Engineer: A tryptophan in a loop marks this site on the CBM20 domain of Aspergillus terreus AA13 lytic polysaccharide monooxygenase A. Facing it is an 88-residue minibinder.

Target sequence: TTQASLIPVTFQEFVTTMWGENVFVTGSISQLGSWSTDKAVALSATGYTASNPLWTTTIDLPAGTTFEYKFIKKETDGSIIWESDPNRSYTVPTGCSGTTATAAASWR

Starting binder: NPKEARRRKYKRNLKFMIKEIEKIKKKEPEFAEELQELIDFKKELRKSDDDELIDEFVEDFNKEIPPKPEETTAKELVNFFEKFKKKQ

Modelled complex:
């Protein structure tokens, strides 16, 4: 079997937001913008409901990579709110073609 | 004061809502009259000292309307406001 070099990782963040707030993820690797809020990756609210306030995105990440990350909210006035310390940590799994992963979180 | 911080946040949110609903009104002129009624109500709420009504409106709005203004339709806003008015 051939080991996959990139693994689709789905980030799931549960956070209740007001109309016009948007959720992003940034972190220590370039695929997450290297801690730059301007380069943070936007999450989608497609599955969001009031009882299940889910924001998601899927990013192809190098297998076996360990990185740190945090979620941010961009407020309606443009200001940024960071998730509380400490940084989250995640290690991308390894596996054959078809391997995927989920990094699930709730806003803290 | 956490209560005053919430009141300030909610009034900023009402200001933002008014701005975004004006944009939707321009895009969907067939709902202009109904959307203008909603805009006028929000303007009156922003001037009001009725903290309970402000809280109820803002919380109900954000509960009923998904968080993305760019995906929100005029019909959703009109339906929300009709439902809110009937509750009053």
């Amino acid at each position: 079997t051939t080991q996959a070099s990139l693994i689709p990782v789905t980030f799931q963040e549960f956070v209740t937001t007001m109309w016009g707030e948007n959720v992003f993820v940034t972190g220590s690797i370039s695929q997450l913008g290297s801690w730059s809020t301007d380069k943070a990756v936007a999450l989608s609210a497609t599955g969001y409901t009031a009882s299940n306030p889910l924001w998601t995105t899927t990013i192809d990440l190098p297998a076996g990579t360990t990185f740190e990350y945090k979620f941010i909210k961009k407020e309606t006035d443009g200001s940024i709110i960071w998730e509380s310390d400490p940084n989250r940590s995640y290690t991308v799994p390894t596996g054959c073609s078809g391997t995927t992963a989920t990094a699930a979180a709730s806003w803290r | 004061n956490p209560k005053e911080a919430r009141r300030r946040k909610y009034k900023r949110n009402l200001k933002f809502m008014i701005k975004e609903i004006e944009k939707i009104k321009k895009k969907e002129p067939e709902f202009a009259e109904e959307l203008q009624e909603l805009i006028d109500f929000k303007k009156e709420l922003r001037k009001s000292d009725d903290d309970e009504l402000i809280d109820e409106f803002v919380e109900d709005f954000n509960k009923e309307i998904p968080p993305k203004p760019e995906e929100t339709t005029a019909k959703e806003l009109v339906n929300f406001f009709e439902k809110f008015k009937k509750k009053q």

Analyst: Every structure and outcome here is computed by prediction, with nothing measured in a lab. That tryptophan is target W19, surrounded by the binder's helix 1, helix 3 and the loop after helix 3. Each variant is compared with the parent, meaning the best design so far.

Engineer: Binder K63, in helix 3, grazes target A50. Is the K63Q variant worth pursuing for binding?

Analyst: Not for binding, which is predicted to be about the same. Glutamine rests against A50, and binder K9 and R12 gain salt bridges to target E75 and D77, but the parent stays.

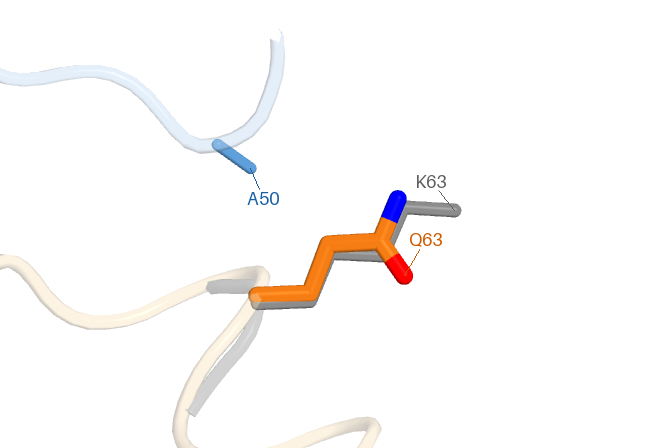
K63Q beside target A50, with the old side chain gray, the new one orange and the target blue. These views use one predicted model apiece and draw its polar contacts as dashes; the text goes by what most predictions agree on, which may be fewer bonds.

Engineer: Is K63E, which reverses the charge beside target A50, bad news for binding?

Analyst: Neither good nor bad, by prediction. Glutamate lies against A50 and binder R12 pairs with target D77, while binder P67 and K68 lose some packing. Charge at 63 seems to matter little.

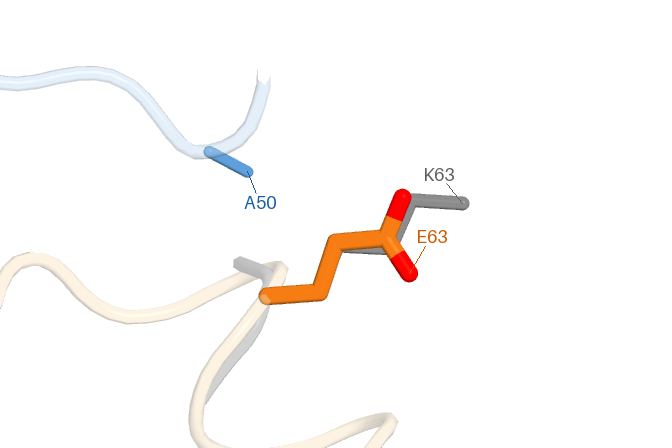
K63E beside target A50.

Engineer: Binder M17, in helix 1, leans on target W19. What consequence does M17V have for binding?

Analyst: Essentially none is predicted. Valine still reaches W19, so a smaller hydrophobic side chain appears sufficient. The parent keeps methionine.

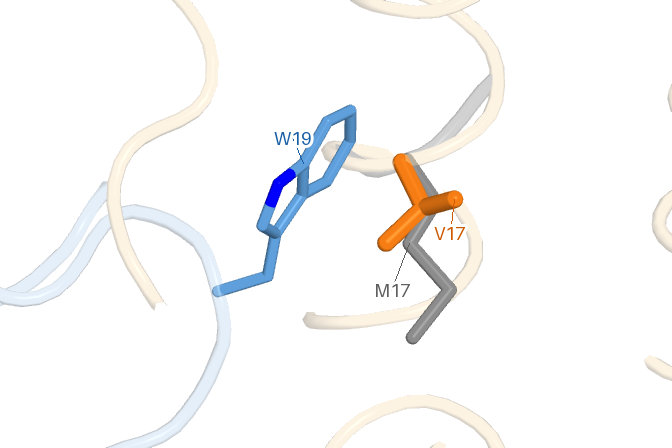
M17V with target W19.

Engineer: Binder E76, in helix 4, has no lasting contact with the target. If we make E76D, do we lose affinity?

Analyst: No, predicted affinity is kept. Aspartate retains the charge and likewise stays off the target. Salt bridges appear and some packing goes elsewhere, with no net benefit.

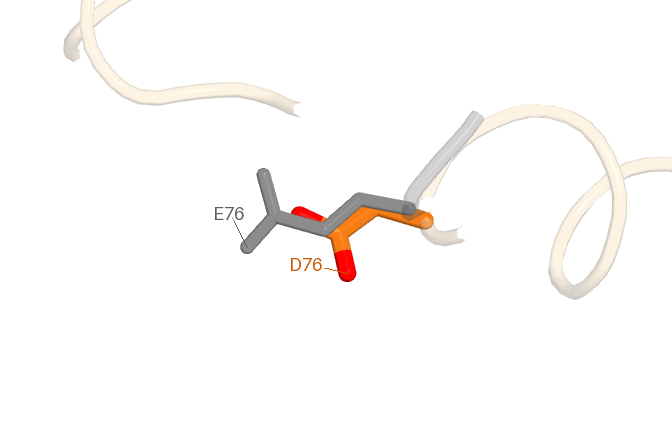
E76D, with no target residue near enough to draw.

Engineer: Binder P69, in the loop, sits against target W19 and G20. Is P69Y expected to enhance or reduce affinity?

Analyst: It is expected to reduce it. The variant cannot be placed reliably, so its contacts are unknown. Proline restricts the backbone, and a bulky tyrosine may disturb the loop's fit.

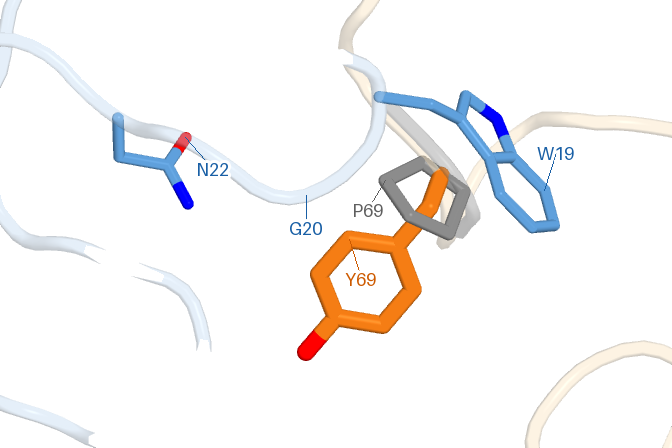
P69Y with target W19, G20 and N22.

Engineer: Binder T72, also in the loop, touches target W19 and hydrogen-bonds to it. Is T72L worth pursuing?

Analyst: No, it is predicted to bind far worse, and no trustworthy bound arrangement emerges. Leucine lacks threonine's hydroxyl, so losing the hydrogen bond is a plausible cause.

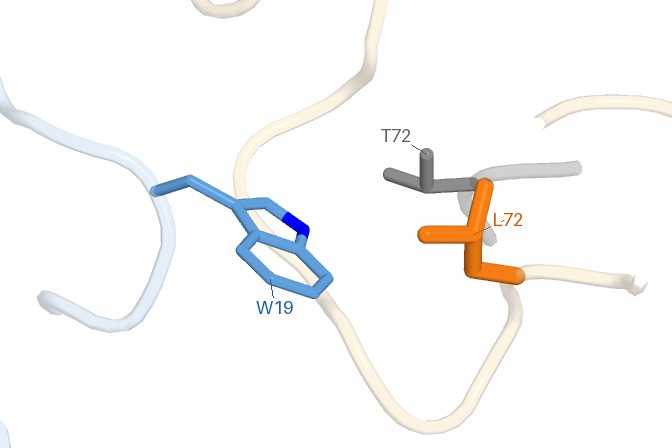
T72L with target W19.

Engineer: Binder N13, in helix 1, rests on target M18. Is N13Q bad news for binding?

Analyst: No, the prediction is good news, and this variant becomes the parent. Glutamine keeps the M18 contact and adds a hydrogen bond to the backbone of target W19, probably because its extra methylene brings the amide within reach. Binder K9 also pairs with target E75.

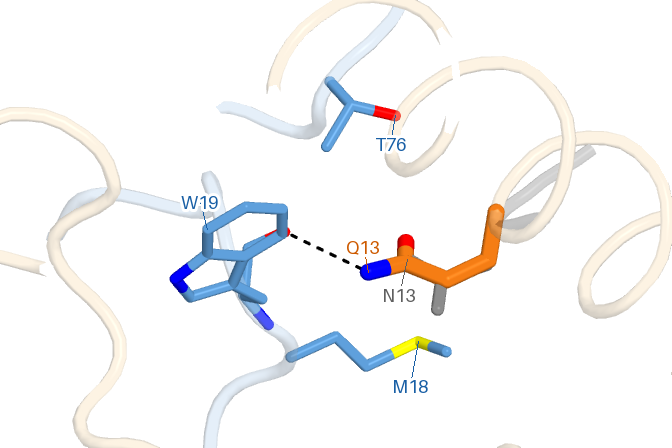
N13Q with target M18, W19 and T76.

Engineer: In the binder's loop, K68 hydrogen-bonds to target N22 and lies along A45 and W55. What does K68E do to binding?

Analyst: Modelled binding hardly changes, so lysine stays. Glutamate still lies along A45 and W55, and bonds to the A45 backbone in place of N22, which may compensate. Binder K9 loses its contacts with target M18 and E75.

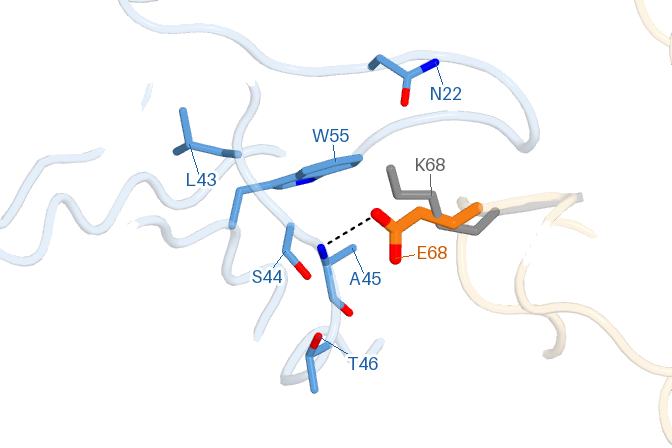
K68E with target N22, A45, W55 and their neighbours.

Engineer: In this parent, binder K63 sits against target A50. If we make K63E now, do we lose affinity?

Analyst: No, computed affinity holds. Glutamate only brushes A50, and the bridge from binder K9 to target E75 goes, suggesting that neither contact contributes much.

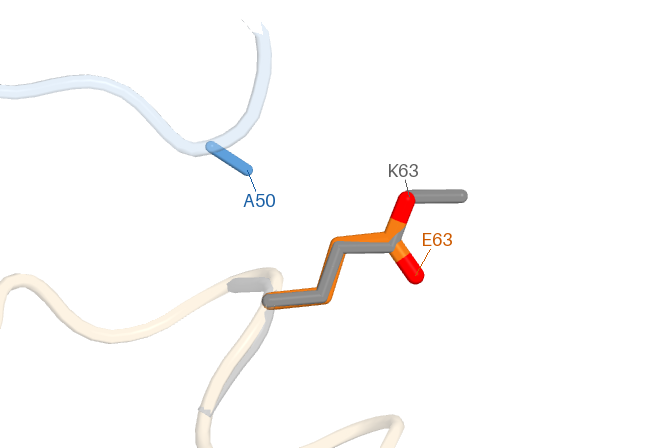
K63E next to target A50.

Engineer: Binder K42, in helix 2, makes no consistent target contact. Should K42I enhance or reduce affinity?

Analyst: It is expected to enhance it, and the swap joins N13Q in the parent. Isoleucine has no consistent target contact either, so the contacts don't explain the gain. An effect on the binder's own fold is one possibility.

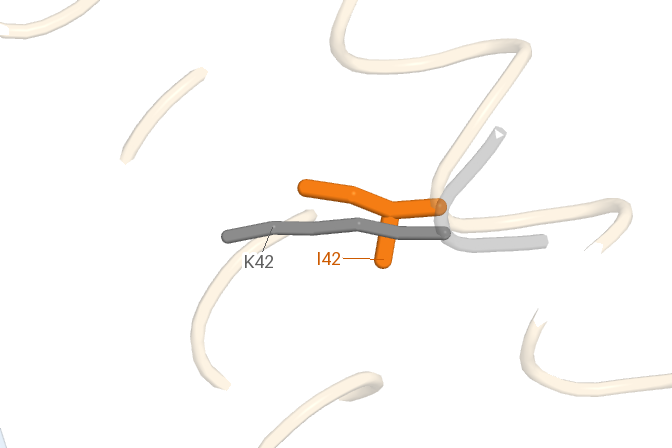
K42I, with no target residue close enough to show.

Engineer: Back to binder T72, with its packing and hydrogen bond to target W19. Is T72I worth pursuing?

Analyst: No, predicted binding is far worse. Isoleucine is branched like threonine and still touches W19, but cannot make the hydrogen bond, which points to the hydroxyl. A new bond from the backbone of binder P66 to W19 apparently cannot substitute.

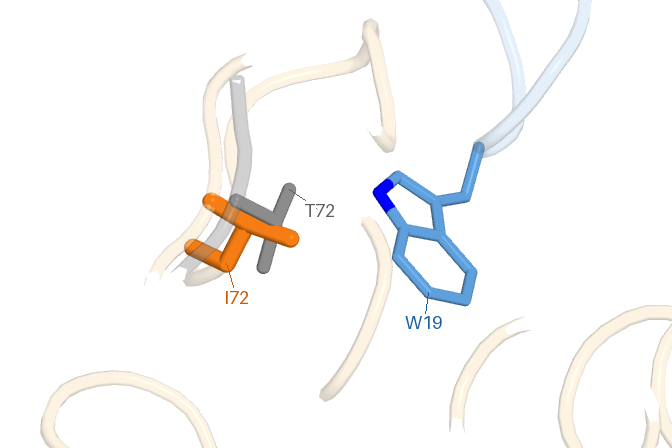
T72I with target W19.

Engineer: Binder Y10, in helix 1, presses against target M18. Is Y10K bad news for binding?

Analyst: Yes, binding is predicted to weaken. Lysine makes no stable target contact, and binder K9 also leaves M18. The aromatic ring probably gives methionine a better nonpolar surface than a flexible, charged chain does.

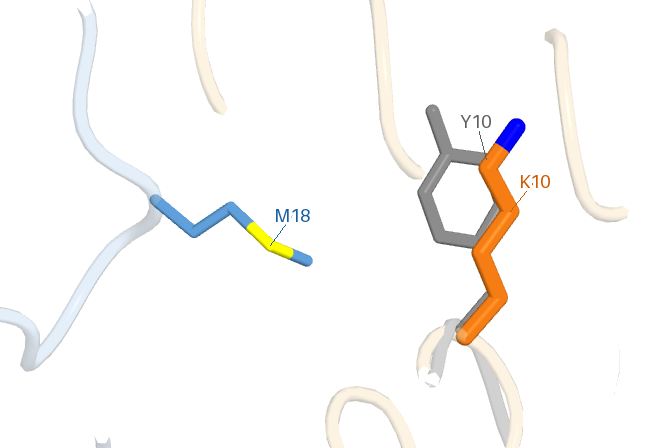
Y10K with target M18.

Engineer: Binder D55, in helix 3, has no regular partner on the target. What consequence does D55N have?

Analyst: Predicted binding is about unchanged, and the parent stands. Asparagine finds no partner either. Binder K9 loses a salt bridge to target E21 but also escapes the like charge of target K73, effects that may cancel.

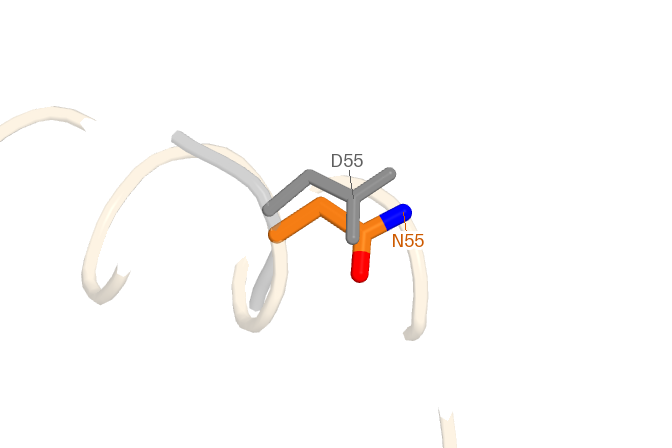
D55N, with no target residue within drawing range.

Engineer: Binder F16, in helix 1, contacts target W19, G20 and T76. If we make F16K, do we lose affinity?

Analyst: Yes, predicted affinity falls sharply. Lysine only skims target E75 and T76, leaving W19 and G20, and binder K9 loses its salt bridges. New contacts form elsewhere, but they seem unable to replace the ring's broad hydrophobic face.

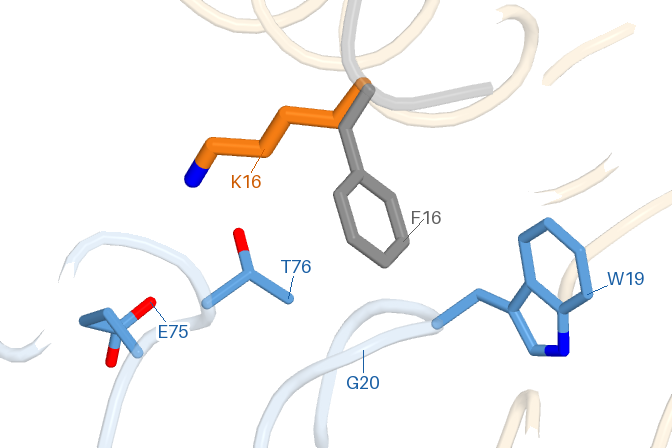
F16K with target W19, G20, E75 and T76.

Engineer: Binder Q13 touches target M18 and bonds to the W19 backbone. Is the reversal, Q13N, expected to enhance or reduce affinity?

Analyst: It is expected to reduce it, so glutamine stays. Asparagine keeps M18 but loses the backbone bond, which supports the idea that reach matters. Binder R12 gains contacts with target E75 and D77 without rescuing the variant.

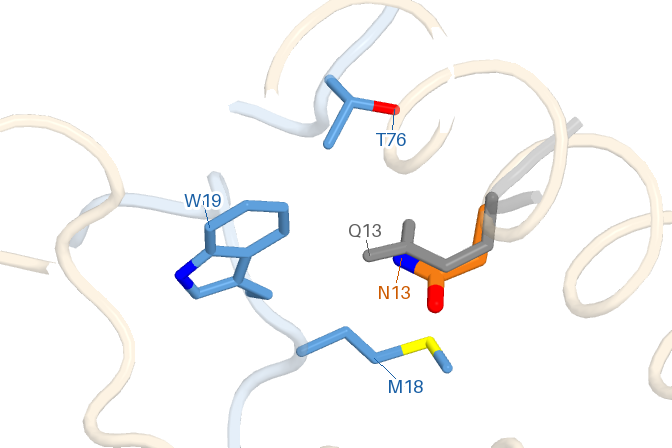
Q13N with target M18, W19 and T76.

Engineer: Binder K63 still rests on target A50. Is K63V worth pursuing for binding?

Analyst: Not for binding, where the prediction is about level. Valine also rests on A50, with some contacts shifting elsewhere. Charged, polar and hydrophobic side chains all fare alike here, so the position looks peripheral.

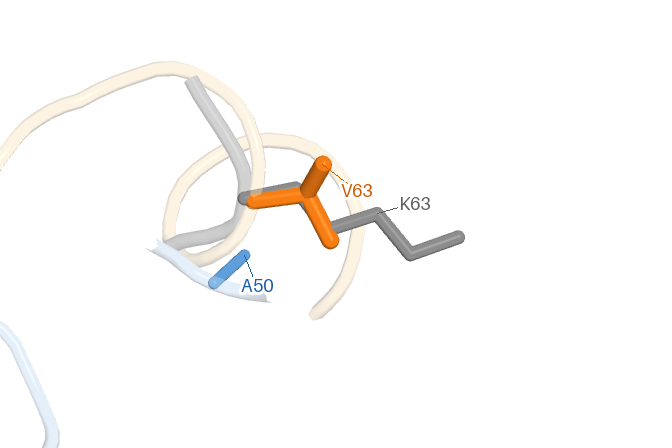
K63V beside target A50.

Engineer: Binder T72 still holds target W19 through packing and a hydrogen bond. Is T72L bad news on the current parent?

Analyst: Yes, modelled binding is again far weaker. Leucine touches W19 without the hydrogen bond, and binder I21 and I24 lose contact with that tryptophan. Bulk may contribute, but the missing hydroxyl is a likely cause shared with T72I.

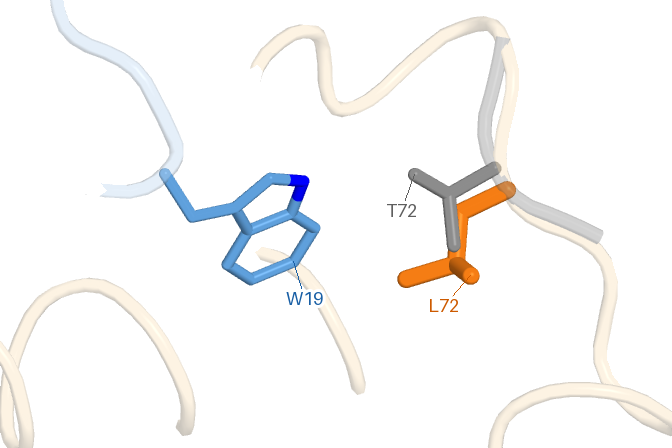
T72L next to target W19.

Engineer: Binder F16 spans target W19, G20 and T76. What does F16L, which keeps it hydrophobic, do to binding?

Analyst: Predicted binding becomes much weaker. Leucine reaches only T76, and binder K9 again loses its salt bridges. Both lysine and leucine give up W19 and G20, so the ring's size and flat shape probably matter beyond hydrophobicity.

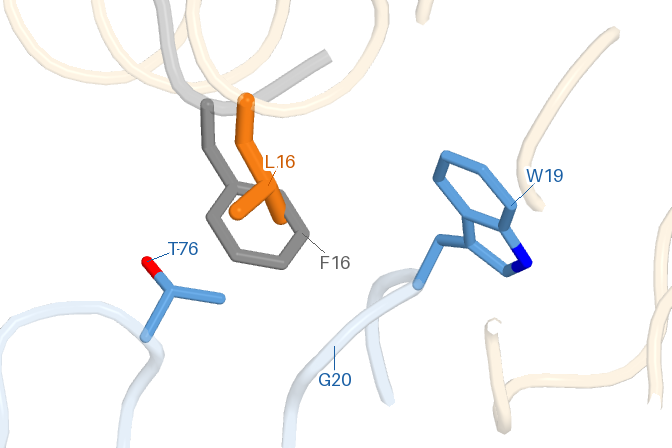
F16L with target W19, G20 and T76.

Engineer: Binder N62, in helix 3, lies against target M18 and hydrogen-bonds to the W19 backbone. If we make N62V, do we lose affinity?

Analyst: No, a slight gain is predicted, and the swap is carried forward. Valine gives up the hydrogen bond but keeps M18, whose nonpolar side chain may suit it. Binder P67 and L77 gain contacts with target T17 and W19 respectively, while the binder's loop loses some packing on target A45 and W55, so the source of the gain is uncertain.

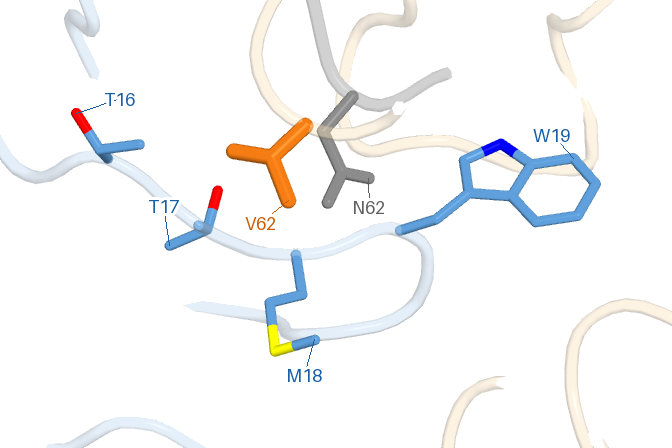
N62V with target T16, T17, M18 and W19.

Engineer: Which design comes out best overall?

Analyst: The one carrying N13Q, K42I and N62V. It is predicted to bind far better than the start, and its interface is modelled with confidence.

Final binder: NPKEARRRKYKRQLKFMIKEIEKIKKKEPEFAEELQELIDFIKELRKSDDDELIDEFVEDFVKEIPPKPEETTAKELVNFFEKFKKKQ

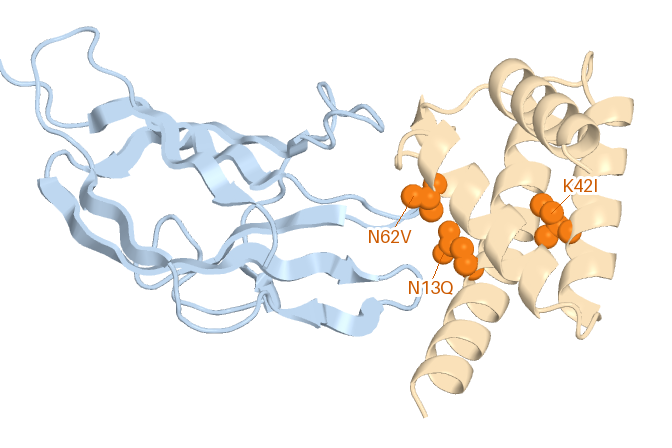
The final complex, with the target pale blue, the binder pale orange and the side chains that differ from the start as orange spheres.

Engineer: So what does this target want from a binder?

Analyst: The predictions favor a hydrophobic pocket around target W19, with well-placed hydrogen bonds. On the binder, that means an aromatic ring at 16, threonine's hydroxyl at 72 and glutamine at 13 to reach the target backbone. Proline is preferred to tyrosine at 69. Binder M17, I21, I24, F61, I65 and L77 also line the pocket, though only M17 is varied, and it tolerates valine.

Beside target M18, the predictions favor tyrosine over lysine at binder position 10 and, slightly, nonpolar valine at 62. They also favor isoleucine at 42, for reasons the interface doesn't reveal. The swaps at binder 55, 63, 68 and 76 make little difference, and salt bridges from K9 and R12 come and go without reliably tracking the outcome. The changes to avoid are those that remove the rings at 10 and 16, shorten Q13, put a bulky ring in place of P69, or trade T72 for a larger, purely hydrophobic side chain.